# Substitutions in a minibinder against a bacterial HD domain protein

The target is a bacterial HD domain-containing protein, possibly a single domain of a longer chain. Its site spans helices and loops, where nonpolar side chains lie beside lysines and arginines.

Target sequence: MAIQERIPLLEQILDQWQGTIGSQYQPYKNHVYRVVNFCLILHQSTQDDQEKFVIAGCFHDIGIWTDNTVDYLEPSIEVAKKYLQDNGKEQWSKEIELMIDQHHKIRRYPDSKYPLVEVFRKADWIDVSMGIRSFDLSKNDIQKVLDTFPNLGFHKNLLNLGKTELLAHRRNPLPMIKW

Starting binder, 74 residues with three helices: MSDFFSDKTIRKMLKTAKRMAENMKKRGKDEEAADEALEDIDHIERAMSSSSSSSETEDLFFFAFFLFLRLQFR

The two are predicted to dock like this:
């Protein structure tokens, strides 16, 4: 299995957002590389499929920094749609929107019209689980991707953001945990 | 920050997540997602038993926390 260690489109997109993402730029880029590589292992991809995975990957969490919020799906979708419009790819807007909107869901996305949506959802779940949820991938393939693109504290940073948001709004979805 | 990442805290989250997934199955909705979540919980619990570093525990906490939130707000 060949890991895609450098993807020019991925670099081009994220380079434009380096200032916005700030200190989490490299951790986020590593996360995007891991997710995209999981997609490519899960799915025999055309060139268009690969481009869609890269676009969805680059933008799916971007709302954290563009809108400084943990409620980032809608801002991420809006930034992705503008990118697609600016690059003549509006025909992909619905598919990319679904990839971003559905990637956190625990339920499977069964629609055969947009098969990349479920692939992307699985890839993100593999990453957030550190490979505990492996779907159709071998543990060896997962470990190679994780070793190539270290976490660099990305998950810890997201966890801290989630904790801060819950404390600021005095909402506790985990009533057995004392803040 | 220290108590948030503790083994005790992770186990409390997992116990609640397990109850949520079992209730999903009882209601007959999203049974496949509930079964996958229960399997994830078992894997996390086993990984916690073999974990030897605080870094590994923090990663398991992140997955447990993410899984709990997805069950809560599905």
């Amino acid at each position: 299995m060949a890991i895609q260690e450098r993807i020019p489109l991925l670099e081009q997109i994220l380079d434009q957002w380096q200032g916005t993402i700030g200190s989490q730029y490299q951790p986020y880029k590593n996360h995007v590389y891991r997710v995209v590589n999981f997609c490519l292992i899960l799915h025999q991809s055309t060139q268009d499929d690969q481009e869609k995975f890269v676009i969805a990957g680059c933008f799916h969490d971007i709302g954290i920094w563009t809108d400084n919020t943990v409620d980032y799906l809608e801002p991420s979708i809006e930034v992705a749609k503008k990118y697609l419009q600016d690059n003549g790819k509006e025909q992909w807007s619905k598919e990319i929107e679904l990839m971003i909107d559905q990637h956190h869901k625990i339920r499977r996305y069964p629609d055969s019209k947009y098969p990349l949506v479920e692939v992307f959802r699985k890839a993100d779940w593999i990453d957030v689980s550190m490979g505990i949820r492996s779907f159709d991938l071998s543990k060896n393939d997962i470990q190679k991707v994780l070793d190539t693109f270290p976490n660099l504290g990305f998950h810890k940073n997201l966890l801290n953001l989630g904790k801060t948001e819950l404390l600021a709004h005095r909402r506790n979805p985990l009533p057995m945990i004392k803040w | 920050m220290s108590d948030f990442f503790s083994d005790k805290t992770i186990r409390k989250m997992l116990k609640t997540a397990k109850r949520m997934a079992e209730n999903m199955k009882k209601r007959g909705k999203d049974e496949e997602a509930a079964d996958e979540a229960l399997e994830d919980i078992d894997h996390i619990e086993r990984a916690m038993s073999s974990s030897s570093s605080s870094s590994e525990t923090e990663d398991l906490f992140f997955f447990a926390f993410f899984l709990f939130l997805r069950l809560q707000f599905r």

Nothing here is measured in a lab: every structure and every effect comes from computational prediction.

## Phenylalanine 65 to leucine, phenylalanine 68 to tryptophan

In the binder's third helix, Phe65 rests against target Leu159, Leu166 and Leu174, and Phe68 against target Pro173 and Leu174. Computed binding goes down sharply from the starting design, and the mutant has no reliable pose. Leucine may underfill this nonpolar patch, or tryptophan may crowd it.

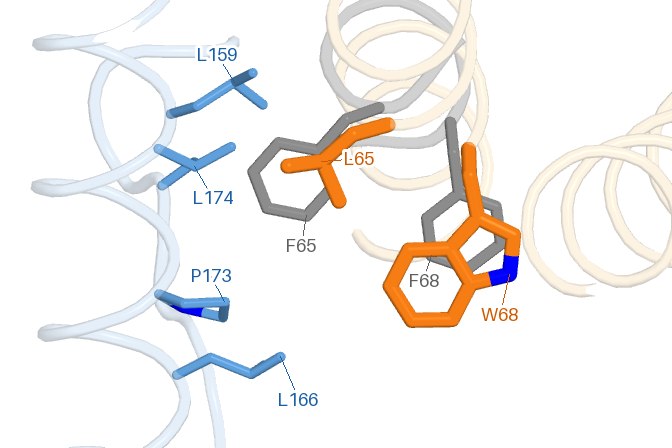
Phenylalanine 65 to leucine and phenylalanine 68 to tryptophan, old side chains gray and new orange, with target Leu159, Leu166, Pro173 and Leu174 in blue. Dashes in these pictures mark polar contacts in a single prediction; the text follows the consensus of the predictions, so the two can differ.

## Glutamate 32 to tryptophan, leucine 67 to phenylalanine

Binder Glu32, in the second helix, forms a salt bridge with target Arg108, while binder Leu67 touches target Trp125. The predicted effect is strongly negative, leaving the binder's placement uncertain. Either the lost charge or the added bulk could be responsible.

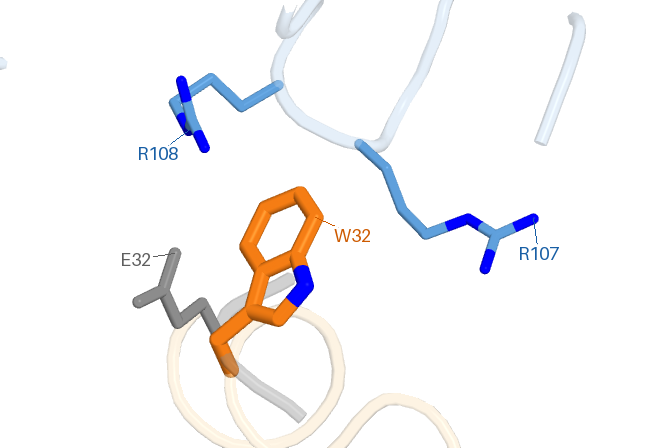
Glutamate 32 to tryptophan, with target Arg107 and Arg108.

## Phenylalanine 4 to leucine, phenylalanine 62 to tyrosine

Phe4, in the binder's opening loop, meets target Leu159 and Lys163. Phe62, in its third helix, meets target Val128, His155 and Leu158. The pair is expected to hurt binding badly, and no dependable complex emerges. Burying tyrosine's hydroxyl may be costly, though the smaller loop residue could also matter.

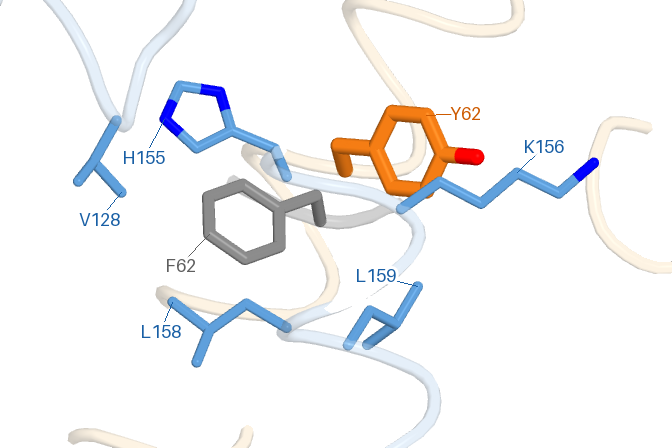
Phenylalanine 62 to tyrosine, with target Val128, His155, Lys156, Leu158 and Leu159.

## Phenylalanine 62 to alanine

This mutant removes only the binder ring lying against target Val128, His155 and Leu158. Computed binding drops steeply, with no trustworthy pose. A methyl group probably cannot replace the ring's nonpolar packing.

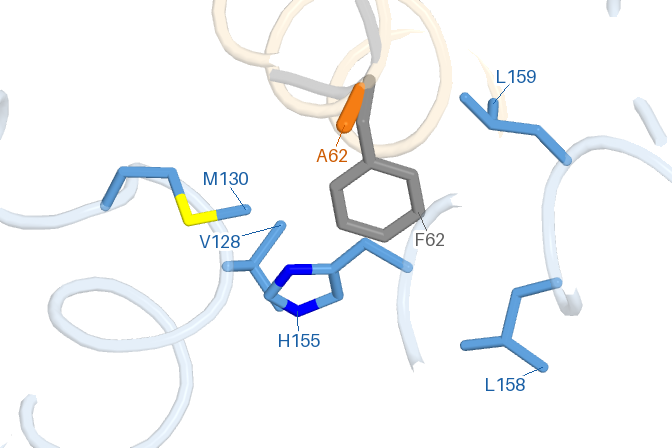
Phenylalanine 62 to alanine, with target Val128, Met130, His155, Leu158 and Leu159.

## Arginine 70 to tyrosine

Arg70, late in the binder's third helix, lies along target His104, Ile106 and Trp125. The substitution is predicted to diminish binding greatly, and the new contacts are unresolved. This spot may need arginine's flexible reach or its positive charge.

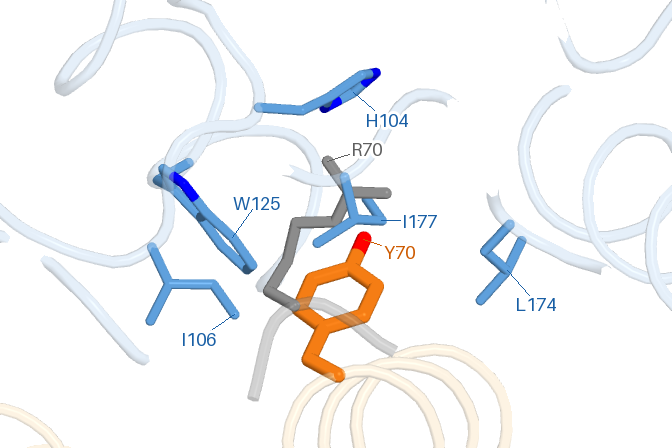
Arginine 70 to tyrosine, with target residues including His104, Ile106 and Trp125.

## Phenylalanine 68 to tyrosine

A hydroxyl is added to the binder ring that touches target Pro173 and Leu174. Computed binding is essentially unchanged, so the starting design remains the running best. Tyrosine keeps the contact with target Leu174 but not Pro173, suggesting that a similar ring is tolerated without adding anything.

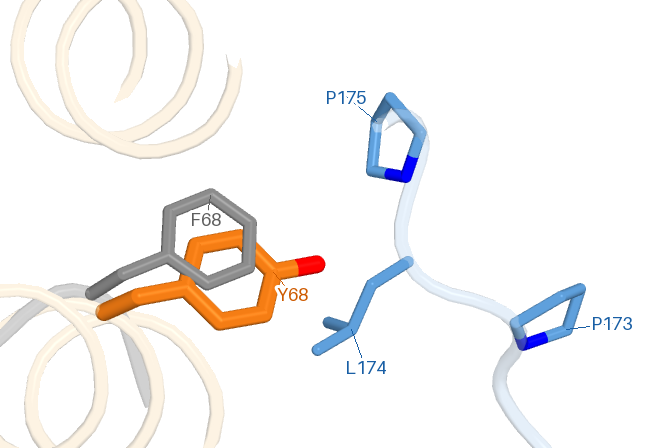
Phenylalanine 68 to tyrosine, with target Pro173, Leu174 and Pro175.

## Glutamine 72 to methionine

Gln72, near the end of the binder's third helix, only grazes target Pro173. The predicted effect is large and negative, and the mutant cannot be placed reliably. So faint an original contact does not explain the loss.

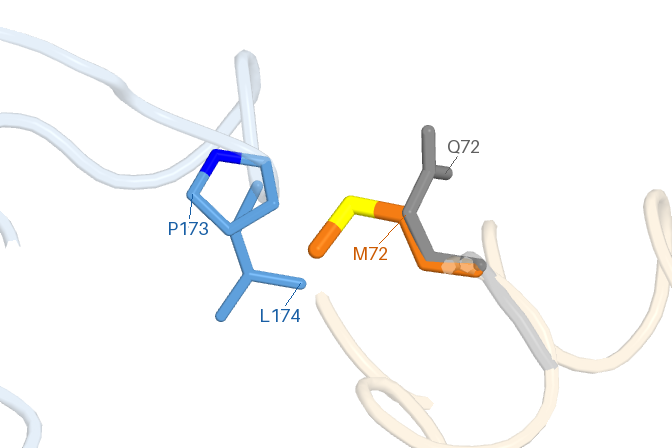
Glutamine 72 to methionine, laid onto the earlier design's pose, with target Pro173 and Leu174.

## Methionine 1 to threonine, histidine 43 to glycine

Binder Met1 brushes target Lys163, and binder His43, in the second helix, leans on target Ile132. Computed binding goes down, and the pose becomes uncertain. Glycine removes a contacting side chain and may loosen the helix, but its effect cannot be separated from threonine's.

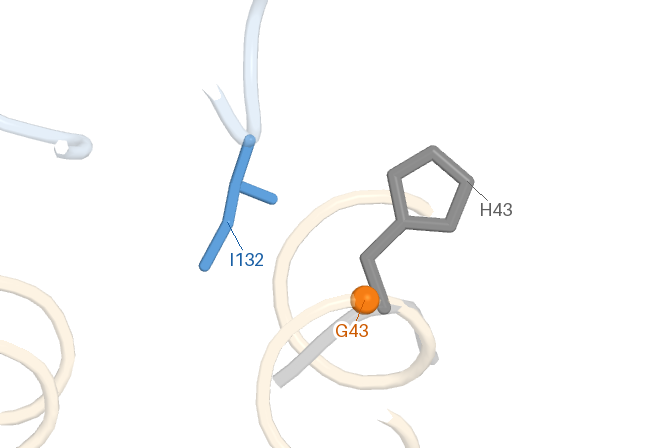
Histidine 43 to glycine, with target Ile132.

## Methionine 13 to tyrosine

Met13, in the binder's first helix, makes glancing contact with target Leu174 and Met176. The substitution is expected to hurt binding and yields no clear arrangement of the chains. A rigid ring may fit poorly where methionine can bend.

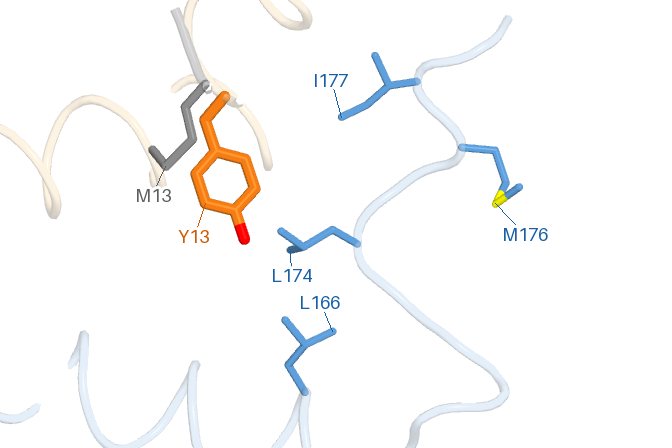
Methionine 13 to tyrosine, with target Leu166, Leu174, Met176 and Ile177.

## Phenylalanine 65 to lysine

Binder Phe65, among target Leu159, Leu166 and Leu174, now changes alone. Computed binding falls a long way, with no credible pose. Burying a charge among leucines is probably costly, and the earlier leucine mutant is also consistent with a need for a large nonpolar ring.

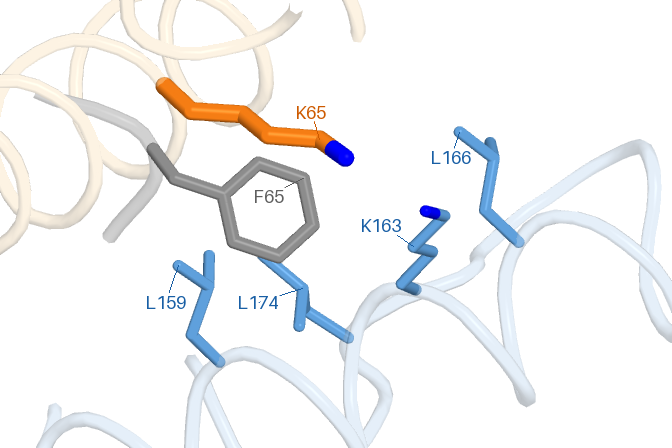
Phenylalanine 65 to lysine, with target Leu159, Lys163, Leu166 and Leu174.

## Aspartate 40 to glutamate, phenylalanine 63 to leucine

Asp40, in the binder's second helix, forms a salt bridge with target Arg133. Phe63, in its third, contacts target Trp125, Ser129 and Ile132. The predicted effect is heavily negative, and no contacts can be assigned. Charge and nonpolar character are preserved, so altered shape at either position is a plausible cause.

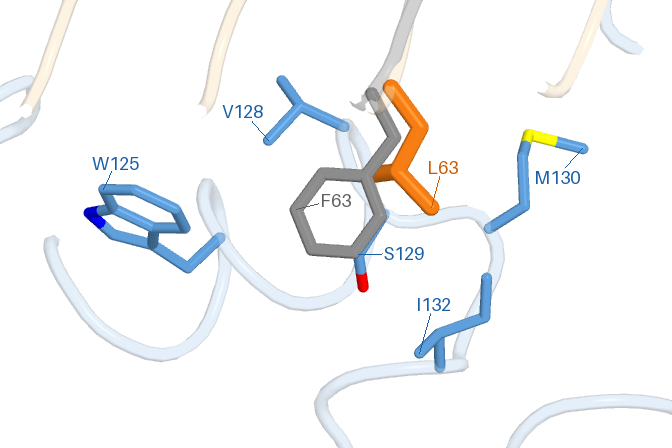
Phenylalanine 63 to leucine, laid onto the earlier design's pose, with target residues including Trp125, Ser129 and Ile132.

## Phenylalanine 63 to valine, leucine 67 to threonine

Both original binder residues touch target Trp125, with the phenylalanine also reaching target Ser129 and Ile132. The pair is predicted to diminish binding severely, leaving the pose in doubt. Valine and threonine branch close to the backbone and may weaken the helix, and threonine also offers less nonpolar surface than leucine.

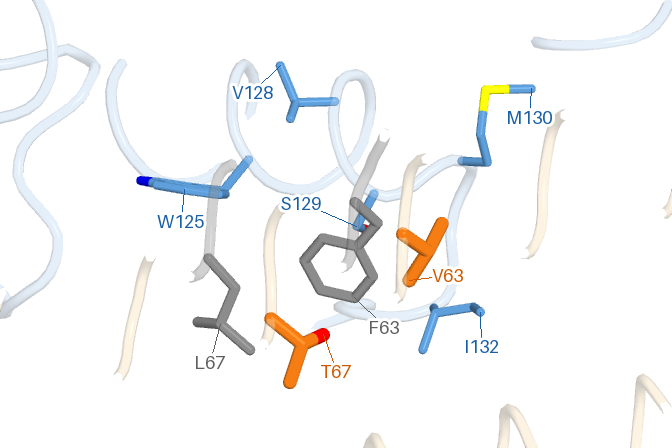
Phenylalanine 63 to valine and leucine 67 to threonine, with target residues including Trp125, Ser129 and Ile132.

## Glutamine 72 to arginine

Binder Gln72, with its marginal contact to target Pro173, gives way to a charged side chain. Computed binding goes up, and this mutant becomes the running best. Arginine makes no persistent target contact, so the contacts do not explain the gain. Taken with the methionine result, it may reflect a preference for a polar side chain here.

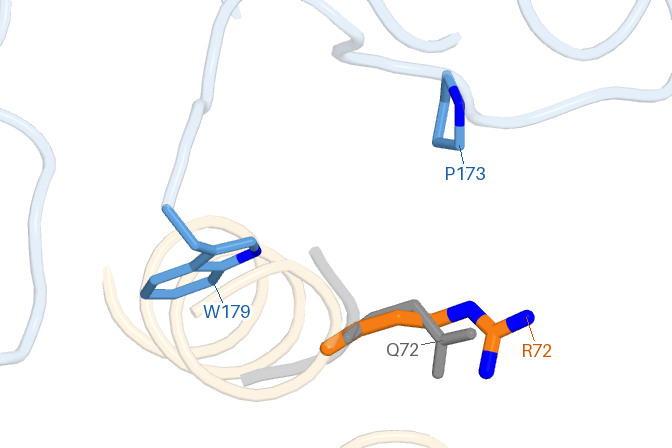
Glutamine 72 to arginine, with target Pro173 and Trp179.

## Glutamate 32 to aspartate, aspartate 59 to asparagine

In the binder carrying Arg72, Glu32 pairs with target Arg108, and Asp59, in the third helix, sits against target Met130. The substitutions are predicted to boost binding greatly, and both join the running best.

The pose shifts. Binder Asp32 touches target Arg108 without the salt bridge, and binder Asn59 stays against target Met130. Binder Thr9 and Met13 gain packing with target Met176, as does binder Ala33 with target Arg107. A neutral amide may suit the neighboring methionine better, or the shorter acid may let the binder settle differently. Neither is tested alone.

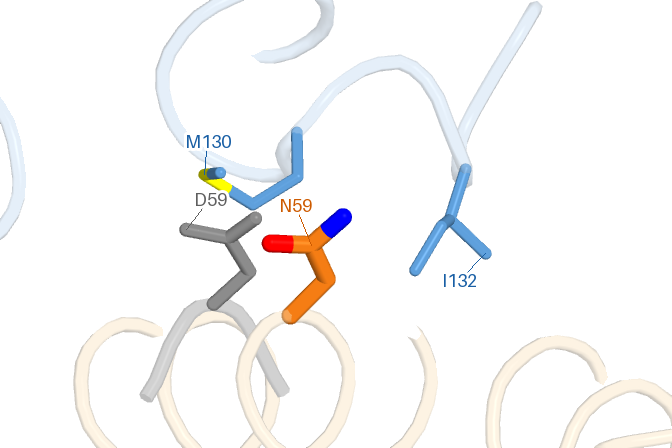
Aspartate 59 to asparagine, with target Met130 and Ile132.

## Aspartate 40 to asparagine, phenylalanine 63 to alanine

In the running best, binder Asp40 lies against target Trp125 and Arg133, hydrogen bonding to the former and forming a salt bridge with the latter. Binder Phe63 touches target Trp125, Ser129, Ile132 and Arg133. The predicted effect is positive, and both substitutions are kept.

Binder Asn40 loses the salt bridge but hydrogen bonds to target Trp125 and Arg133, while binder Ala63 still meets target Ser129 and Ile132. Elsewhere in the binder, Asp32 gains a salt bridge to target Arg107, and Arg70 a hydrogen bond to the backbone of target His103. Binder Arg74 is no longer near the like charge of target Arg107, and binder Met13 loses contact with target Met176.

Alanine is small and favors helices, so it may permit a fit that leucine and valine do not. However, each substitution at position 63 comes with a different partner, and the asparagine could account for this gain.

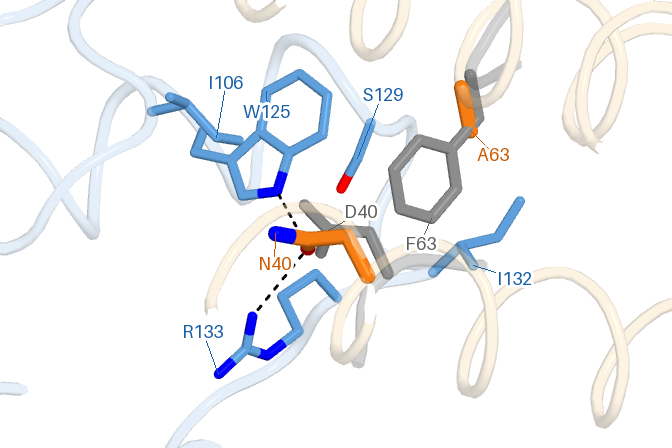
Aspartate 40 to asparagine and phenylalanine 63 to alanine, with target Ile106, Trp125, Ser129, Ile132 and Arg133.

## The overall best and the target's preferences

The overall best carries Asp32, Asn40, Asn59, Ala63 and Arg72. Its computed binding is far above that of the starting design, and its interface is predicted with confidence.

Final binder: MSDFFSDKTIRKMLKTAKRMAENMKKRGKDEDAADEALENIDHIERAMSSSSSSSETENLFFAAFFLFLRLRFR

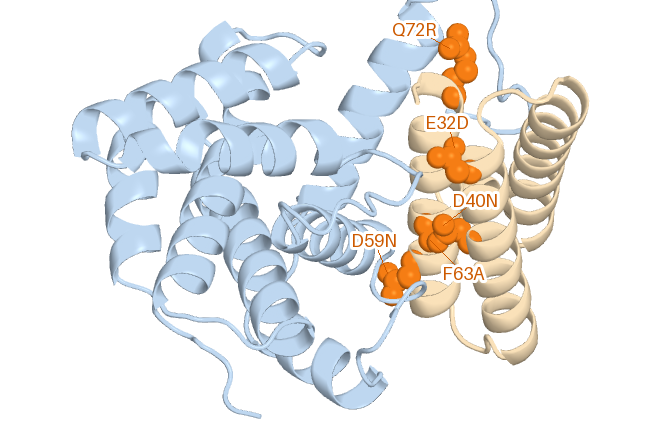
The whole final complex, target pale blue and binder pale orange, with side chains that differ from the start as orange spheres.

The predictions favor a binder whose third helix lays aromatic rings on the target's nonpolar surface. The evidence is clearest for binder Phe62, now against target Met130, His155, Lys156 and Leu159, and binder Phe65, in a patch including target Leu159, Leu166, Leu174 and Trp179. Binder Phe66, Leu67, Leu69 and Phe73 extend this face, though none is tested alone, and position 68 accepts phenylalanine or tyrosine.

Around that core, the predictions favor polar side chains. Binder Arg70 reaches the backbone of target His103 and forms a salt bridge with target Asp124. Binder Asp30 and Asp32 pair with target Arg107, and binder Glu36 and Glu39 with target Arg108 and Arg133. On the binder, a short acid at 32 is favored together with an amide at 59, as is an amide at 40 together with alanine at 63. Arginine is preferred at 72 despite lacking a steady contact.

The binder substitutions most clearly disfavored by the predictions are alanine at 62, lysine at 65, tyrosine at 70, methionine at 72 and, less severely, tyrosine at 13. Glycine at 43 and replacements for Leu67 also warrant caution, although that evidence comes only from paired substitutions.